A leucine on one helix of the target, an ASCH domain-containing protein from Alphaproteobacteria, sits among acidic residues, with an arginine-bearing loop and a strand nearby. The binder facing this site is a nanobody, numbered sequentially along its chain. All structures and binding outcomes here come from computational prediction, and none has been measured.

Target sequence: MYFAYRGDARRDIRSLTTFEAILAGERTSTTRYPDWPGYGRWERLQPGEHVRFFEDRHMTGRFVDVVVDSIEPINLATCPAERLEAWSKAEGWSPAYGRRSGRQHGPGLQIRYRPV

Starting nanobody: QVQLQESGGGLVQAGGSLRLSCAASGSISNVLLLGWYRQAPGKQRELVAAIISGGTRQYANSVKGRFTISRDNAANTVYLQMNSLKPEDTAVYYCNVLLRLDSRNTKDYWGQGTQVTVSS

A model of the two together, with the target as the first chain:
């Protein structure tokens, strides 16, 4: 698996790239939607599974090994504000971006993890 | 500002050992990753071994069990102990430090590289 996404000006919360934020211990979950490429691999993850996250989509560069803590359904469009705020802290996206993403994509999976 | 200087490369027979060193000058604080990369001619640079923030050591599958990364904070130096060397380990080995400069910015620093050549 890999994270090629870079932060952009939409973030209200100061954050690094996805890879860097995971290394720093600041990003602790990732949300995936059924309409995204590769969703099936994320959907099949199990708690306790060890996963290698690559910085680069070619999977030849830097990586971080993580263990999956949980996989939970989330609807960012409709979830309670408390859940959205926790999501925002865990992923480094603004709550407003989360609501917009949820309205666009519908329900998804929140995969929580930690470096090992 | 950080400068990295590798040493310890050379020519070795297959099955032999080498120890690479990377001496850092300047301030090394808020380190996200300290690592060794290698690049063979005509190939992309690949991660060999790393120490990430929090101290966990990570290795490419091709070197696991043969290479050991370590750090001496007092000497401001990172090491790569390479045992059971194979011809496929032949490459230029680079030291890399990924530092967090502030809440939004990081900086990669790279050494000049040291050649490792493993003959059969």
């Amino acid at each position: 698996m890999y994270f090629a996404y870079r932060g952009d000006a939409r973030r209200d919360i100061r954050s690094l790239t996805t890879f860097e934020a995971i290394l720093a211990g600041e990003r602790t979950s990732t949300t995936r939607y059924p309409d995204w490429p590769g969703y099936g691999r994320w959907e099949r993850l199990q708690p306790g599974e060890h996963v290698r996250f690559f910085e680069d989509r070619h999977m030849t560069g830097r990586f971080v090994d993580v263990v999956v803590d949980s996989i939970e359904p989330i609807n960012l469009a409709t979830c309670p504000a408390e859940r959205l705020e926790a999501w925002s802290k865990a992923e480094g996206w603004s709550p407003a971006y989360g609501r917009r993403s949820g309205r666009q994509h519908g329900p998804g999976l929140q995969i929580r993890y930690r470096p090992v | 500002q950080v400068q990295l200087q590798e040493s310890g490369g050379g020519l070795v027979q297959a099955g032999g050992s080498l120890r690479l060193s990377c001496a850092a000058s300047g301030s090394i604080s808020n380190v996200l990753l300290l690592g060794w990369y290698r690049q063979a001619p005509g190939k992309q640079r690949e991660l060999v071994a790393a120490i990430i923030s929090g101290g966990t050591r990570q290795y490419a599958n091709s070197v696991k069990g043969r290479f050991t990364i370590s750090r001496d904070n007092a000497a401001n130096t990172v090491y790569l102990q390479m045992n059971s060397l194979k011809p496929e380990d032949t490459a230029v080995y680079y030291c890399n430090v990924l530092l967090r400069l502030d809440s939004r910015n990081t900086k990669d620093y790279w050494g000049q590289g040291t050649q490792v050549t493993v003959s059969s």

Each mutant is made from, and compared with, the current lead, initially the starting nanobody.

## Arg100Leu

Binder Arg100, in CDR3, packs against target Leu16 and forms a salt bridge with Glu26. The takeaway for Arg100Leu is that predicted binding deteriorates sharply. The mutant has no reliable docked position. Leucine keeps nonpolar bulk but cannot pair with glutamate, suggesting that the charge matters.

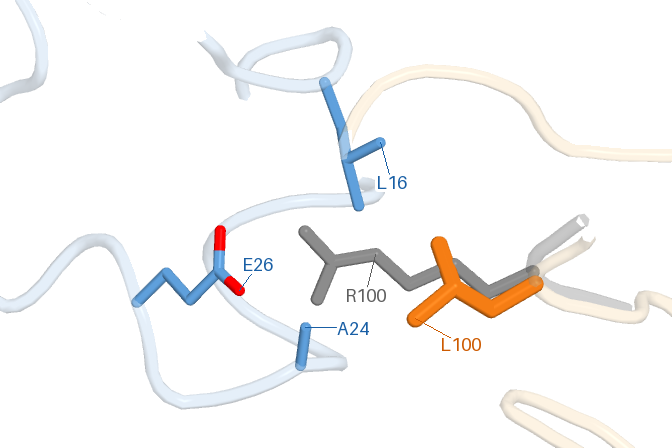
Arg100Leu overlaid on the earlier pose near target Leu16, Ala24 and Glu26, with the old side chain gray, the new one orange and target residues blue. Throughout, dashed lines are the polar contacts of just the one model drawn; only those that persist from model to model count as bonds in the text.

## Ile52Val

Binder Ile52, in CDR2, rests on target Leu23. Ile52Val is expected to make binding neither appreciably stronger nor weaker, so the lead stands. Valine still meets Leu23, and binder Thr56 gains a hydrogen bond to the target's Val116 backbone. A smaller nonpolar side chain with the same branching apparently suffices.

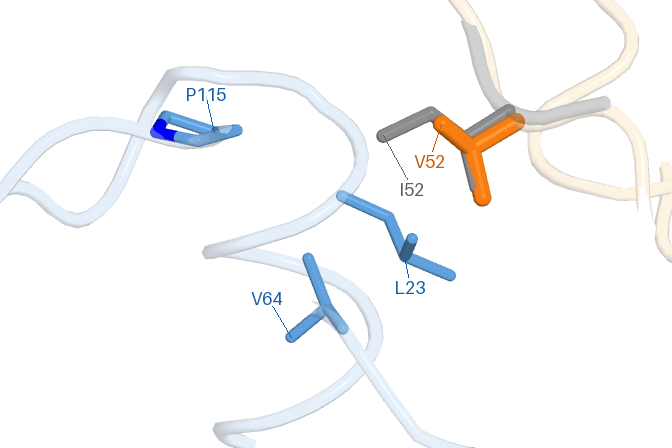
Ile52Val beside target Leu23, Val64 and Pro115.

## Leu32Glu

Binder Leu32, in CDR1, lies against the target helix at Glu20, Leu23 and Ala24. With Leu32Glu in place, the binder is predicted to bind far worse. No dependable complex emerges, probably because a carboxylate suits neither the nonpolar patch nor the neighboring Glu20.

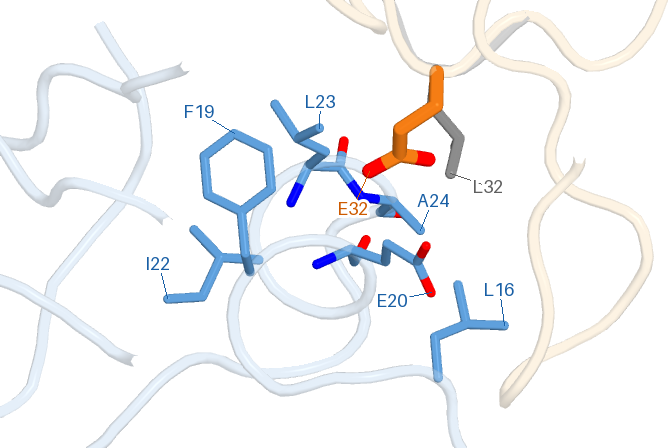
Leu32Glu overlaid on the earlier pose near target Glu20, Leu23 and Ala24.

## Gln58His

Binder Gln58, in CDR2, contacts Val64 on a target strand. After Gln58His, the binder shows a large loss in predicted affinity. Its placement becomes uncertain. A rigid ring may fit the strand less well than a flexible amide, although the Val64 contact alone hardly explains so large an effect.

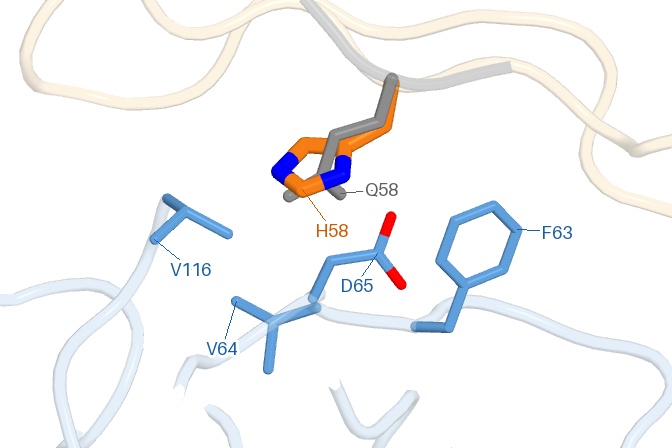
Gln58His overlaid on the earlier pose near target Phe63, Val64, Asp65 and Val116.

## Leu32His

This mutation puts a polar, largely uncharged ring where binder Leu32 covers target Glu20, Leu23 and Ala24. For Leu32His, modelled binding deteriorates greatly. The complex cannot be placed with confidence. Charge repulsion therefore seems an incomplete explanation at this position, which probably needs an aliphatic surface.

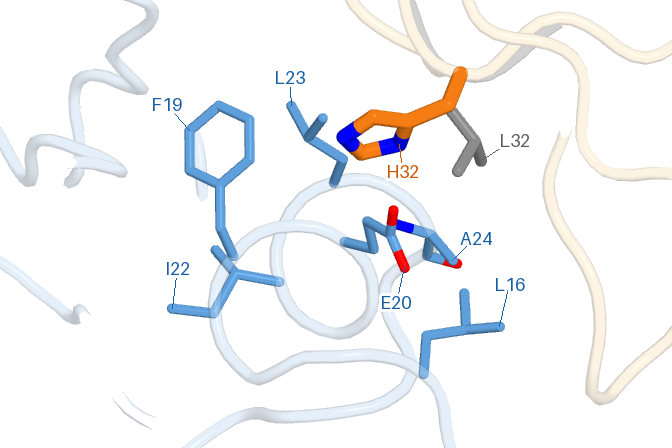
Leu32His overlaid on the earlier pose near target Glu20, Leu23 and Ala24.

## Ser53Lys

Binder Ser53, in CDR2, hydrogen-bonds to the backbone of target Leu23. There is reason to expect that Ser53Lys makes binding stronger, and the mutant becomes the current lead. Lysine bonds to the backbone of Ala24 instead and also packs against that residue. Its longer chain probably covers the helix end better.

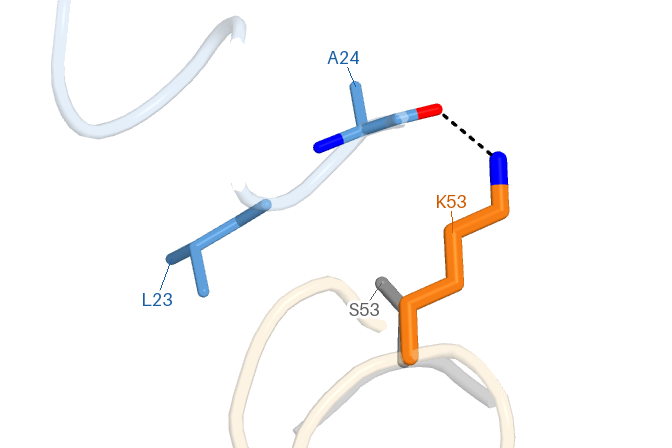
Ser53Lys beside target Leu23 and Ala24.

## Gln58Leu

In the current lead, binder Gln58 lies against target Val64 and Asp65 and hydrogen-bonds to the Asp65 backbone. With Gln58Leu in place, predicted binding is much poorer. No convincing pose results. Leucine cannot make that bond, and histidine may lack the geometry, so this position seems to want glutamine's reach and polar tip together.

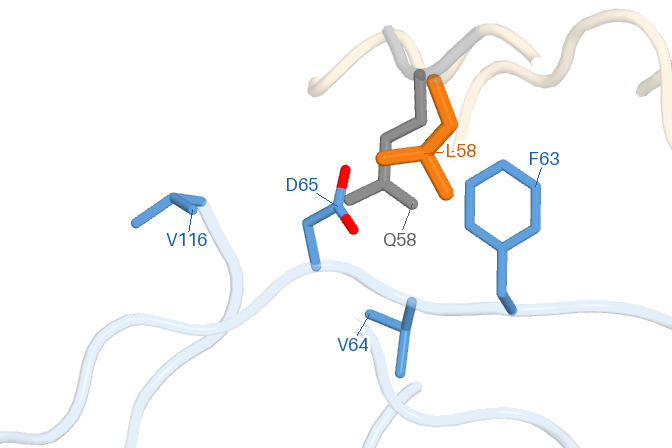
Gln58Leu overlaid on the earlier pose near target Phe63, Val64, Asp65 and Val116.

## Thr106Arg

Binder Thr106, in CDR3, packs against target Glu20 and hydrogen-bonds to it. After Thr106Arg, computed affinity falls far below the current lead's. The mutant's position on the target is unreliable. Arginine could in principle pair with glutamate, but it may be too long for a close contact that suits a small hydroxyl side chain.

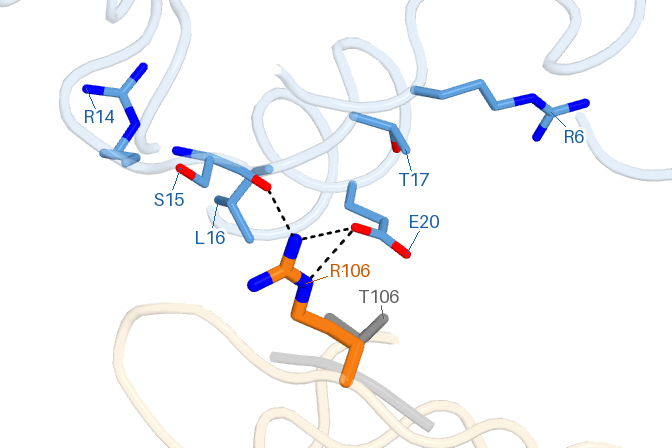
Thr106Arg with target Arg6, Arg14, Ser15, Leu16, Thr17 and Glu20.

## Leu98Gly

Binder Leu98, in CDR3, only grazes target Glu20, Leu23 and Arg62. The takeaway for Leu98Gly is a steep decline in predicted binding. No well-defined complex forms in the prediction. Such light contacts do not explain this; glycine may leave a cavity or loosen CDR3.

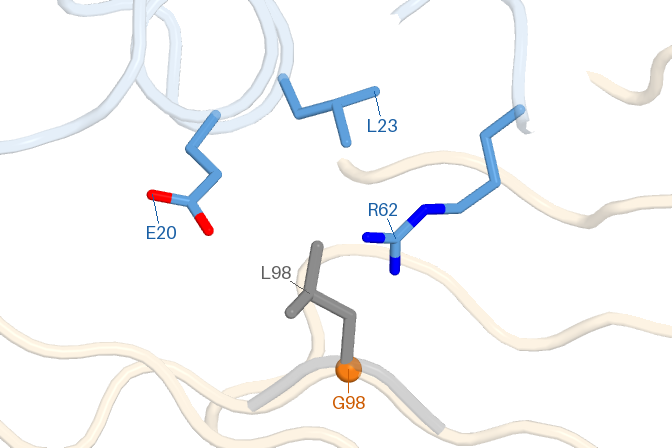
Leu98Gly overlaid on the earlier pose near target Glu20, Leu23 and Arg62.

## Asp108Tyr

Binder Asp108, in CDR3, forms a salt bridge with target Arg62. Asp108Tyr is expected to make binding much weaker. The mutant lacks a trustworthy pose. Tyrosine removes the negative charge and adds a bulky ring, and either could disturb the arrangement around Arg62.

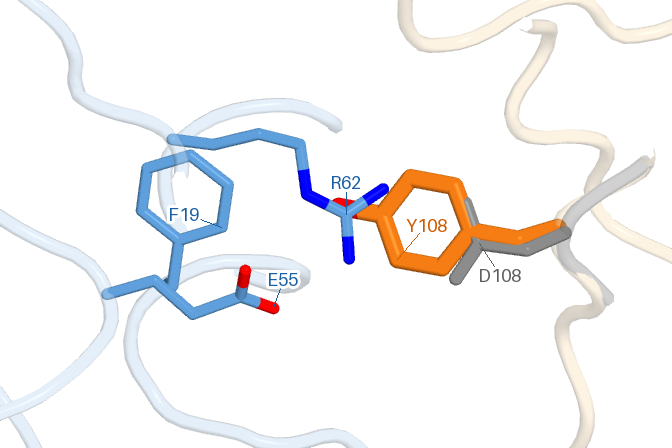
Asp108Tyr overlaid on the earlier pose near target Phe19, Glu55 and Arg62.

## Gly54Asn

Binder Gly54, in CDR2, makes no consistent contact with the target. With Gly54Asn in place, the binder is predicted to bind better, and this mutant takes over as the current lead. Asparagine hydrogen-bonds to the backbone of target Pro115, while binder Thr56 gains a bond to the Val116 backbone. The added amide probably helps secure CDR2 to the target's C-terminal end.

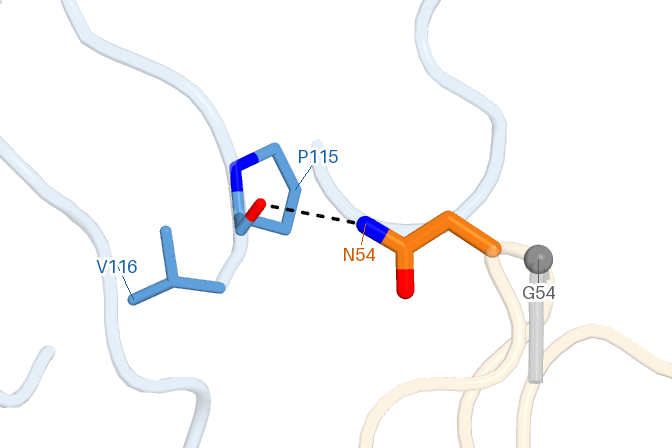
Gly54Asn beside target Pro115 and Val116.

## Leu33Tyr

Binder Leu33, in CDR1, touches target Leu23. After Leu33Tyr, the binder shows a gain in predicted affinity, and the mutation is carried forward. Tyrosine packs against target Phe19, Leu23, Arg62 and Phe63 and hydrogen-bonds to the Phe63 backbone. Binder Gln58 also gains packing against Phe63 and Val64. The ring seems to fill space between helix and strand that leucine leaves open.

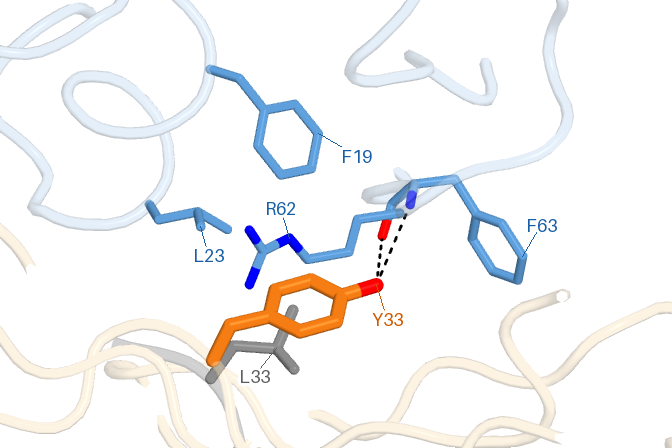
Leu33Tyr among target Phe19, Leu23, Arg62 and Phe63.

## Ile52Leu

Binder Ile52 now sits against both target Leu23 and Pro115. For Ile52Leu, modelled binding deteriorates, and the current lead is kept. Leucine retains Leu23 but trades Pro115 for Val64. Binder Thr56 loses its bond to the Val116 backbone, and Gln58 its packing on Phe63. Since valine is tolerated in an earlier lead, branching next to the backbone may matter more than size.

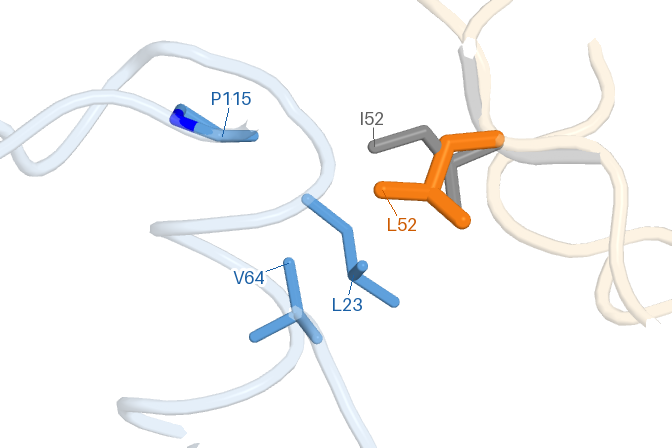
Ile52Leu beside target Leu23, Val64 and Pro115.

## Asn54His

Binder Asn54 hydrogen-bonds to the backbone of target Pro115. There is reason to expect that Asn54His makes binding weaker. Histidine gives up that bond and merely brushes target Leu23, Ala24 and Gly25, while binder Gln58 loses its packing on Val64. The ring, like glycine, apparently cannot supply a donor in the right place.

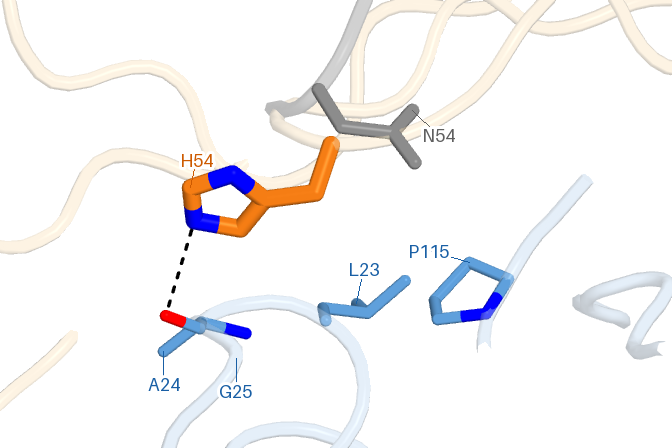
Asn54His near target Leu23, Ala24, Gly25 and Pro115.

## Ser103Thr

Binder Ser103, in CDR3, makes only glancing contact with target Leu16. With Ser103Thr in place, predicted binding is about the same, and the mutation is not retained. Threonine lightly touches Ser15 and Leu16. An extra methyl group at the rim of the interface probably buries too little to matter.

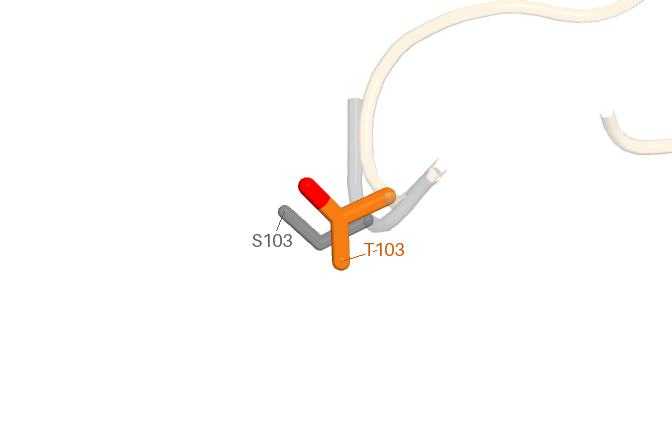
Ser103Thr, with no target residue close enough to be drawn.

## Leu32Asp

In the current lead, binder Leu32 packs against target Leu23 and Ala24. After Leu32Asp, the binder shows a large loss in computed affinity. Aspartate scarcely reaches Glu20 and Leu23. Binder Asn54 loses its bond to Pro115, and Arg100 loses both its Leu16 packing and its Glu26 salt bridge. As with glutamate and histidine, a polar group seems unsuited to this patch, and here the disruption spreads to other loops.

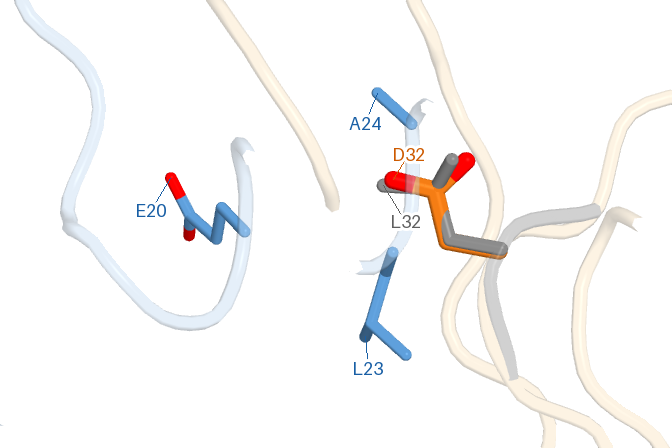
Leu32Asp beside target Glu20, Leu23 and Ala24.

## Ile52Thr

This mutation places a hydroxyl where binder Ile52 meets target Leu23 and Pro115. The takeaway for Ile52Thr is that predicted binding deteriorates markedly. Threonine keeps Leu23 but not Pro115, and the bonds from binder Asn54 and Gln58 to the backbones of Pro115 and Val116, respectively, disappear. Threonine is shaped much like the tolerated valine, so polarity is the likely cause, though the two are tested in different leads.

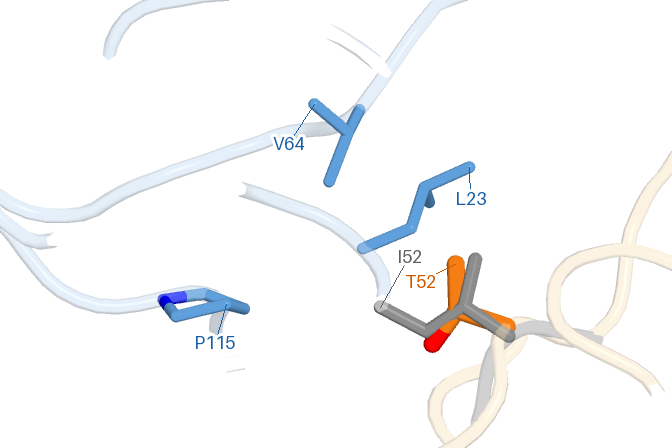
Ile52Thr beside target Leu23, Val64 and Pro115.

## What the target favors

The best design carries Ser53Lys, Gly54Asn and Leu33Tyr. It is predicted to bind far better than the starting nanobody, with a confidently modelled interface.

Final nanobody: QVQLQESGGGLVQAGGSLRLSCAASGSISNVLYLGWYRQAPGKQRELVAAIIKNGTRQYANSVKGRFTISRDNAANTVYLQMNSLKPEDTAVYYCNVLLRLDSRNTKDYWGQGTQVTVSS

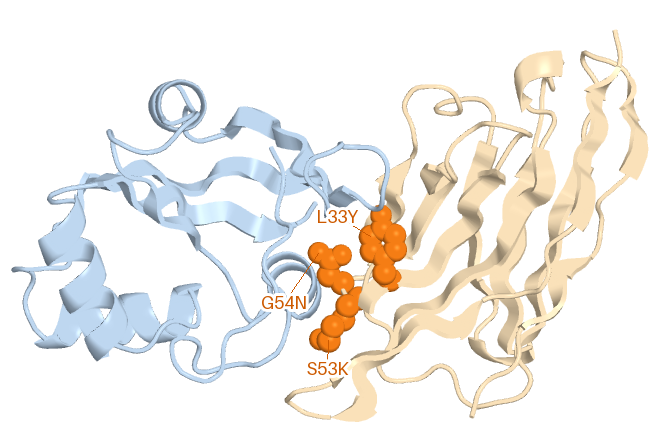
The final complex, with the target pale blue, the binder pale orange and side chains that differ from the start as orange spheres.

The predictions favor nonpolar cover around target Leu23: leucine at binder position 32, a β-branched hydrophobic residue at 52, and tyrosine at 33, reaching to Phe19 and Phe63. Around this core, they favor side chains that meet the target's backbone, with Asn54 bonding to Pro115 and Gln58 to Asp65 and Val116. Lysine is preferred at 53, although in the final complex it keeps only its packing against Ala24.

In CDR3, the predictions favor keeping binder Arg100 opposite target Glu26, Asp108 opposite Arg62, the small Thr106 against Glu20, and Leu98, which packs against Arg62 in the final design. They disfavor polar residues at 32 and 52, leucine at 52 or 58, histidine at 54 or 58, a long side chain such as arginine at 106, glycine at 98, and removal of either salt bridge.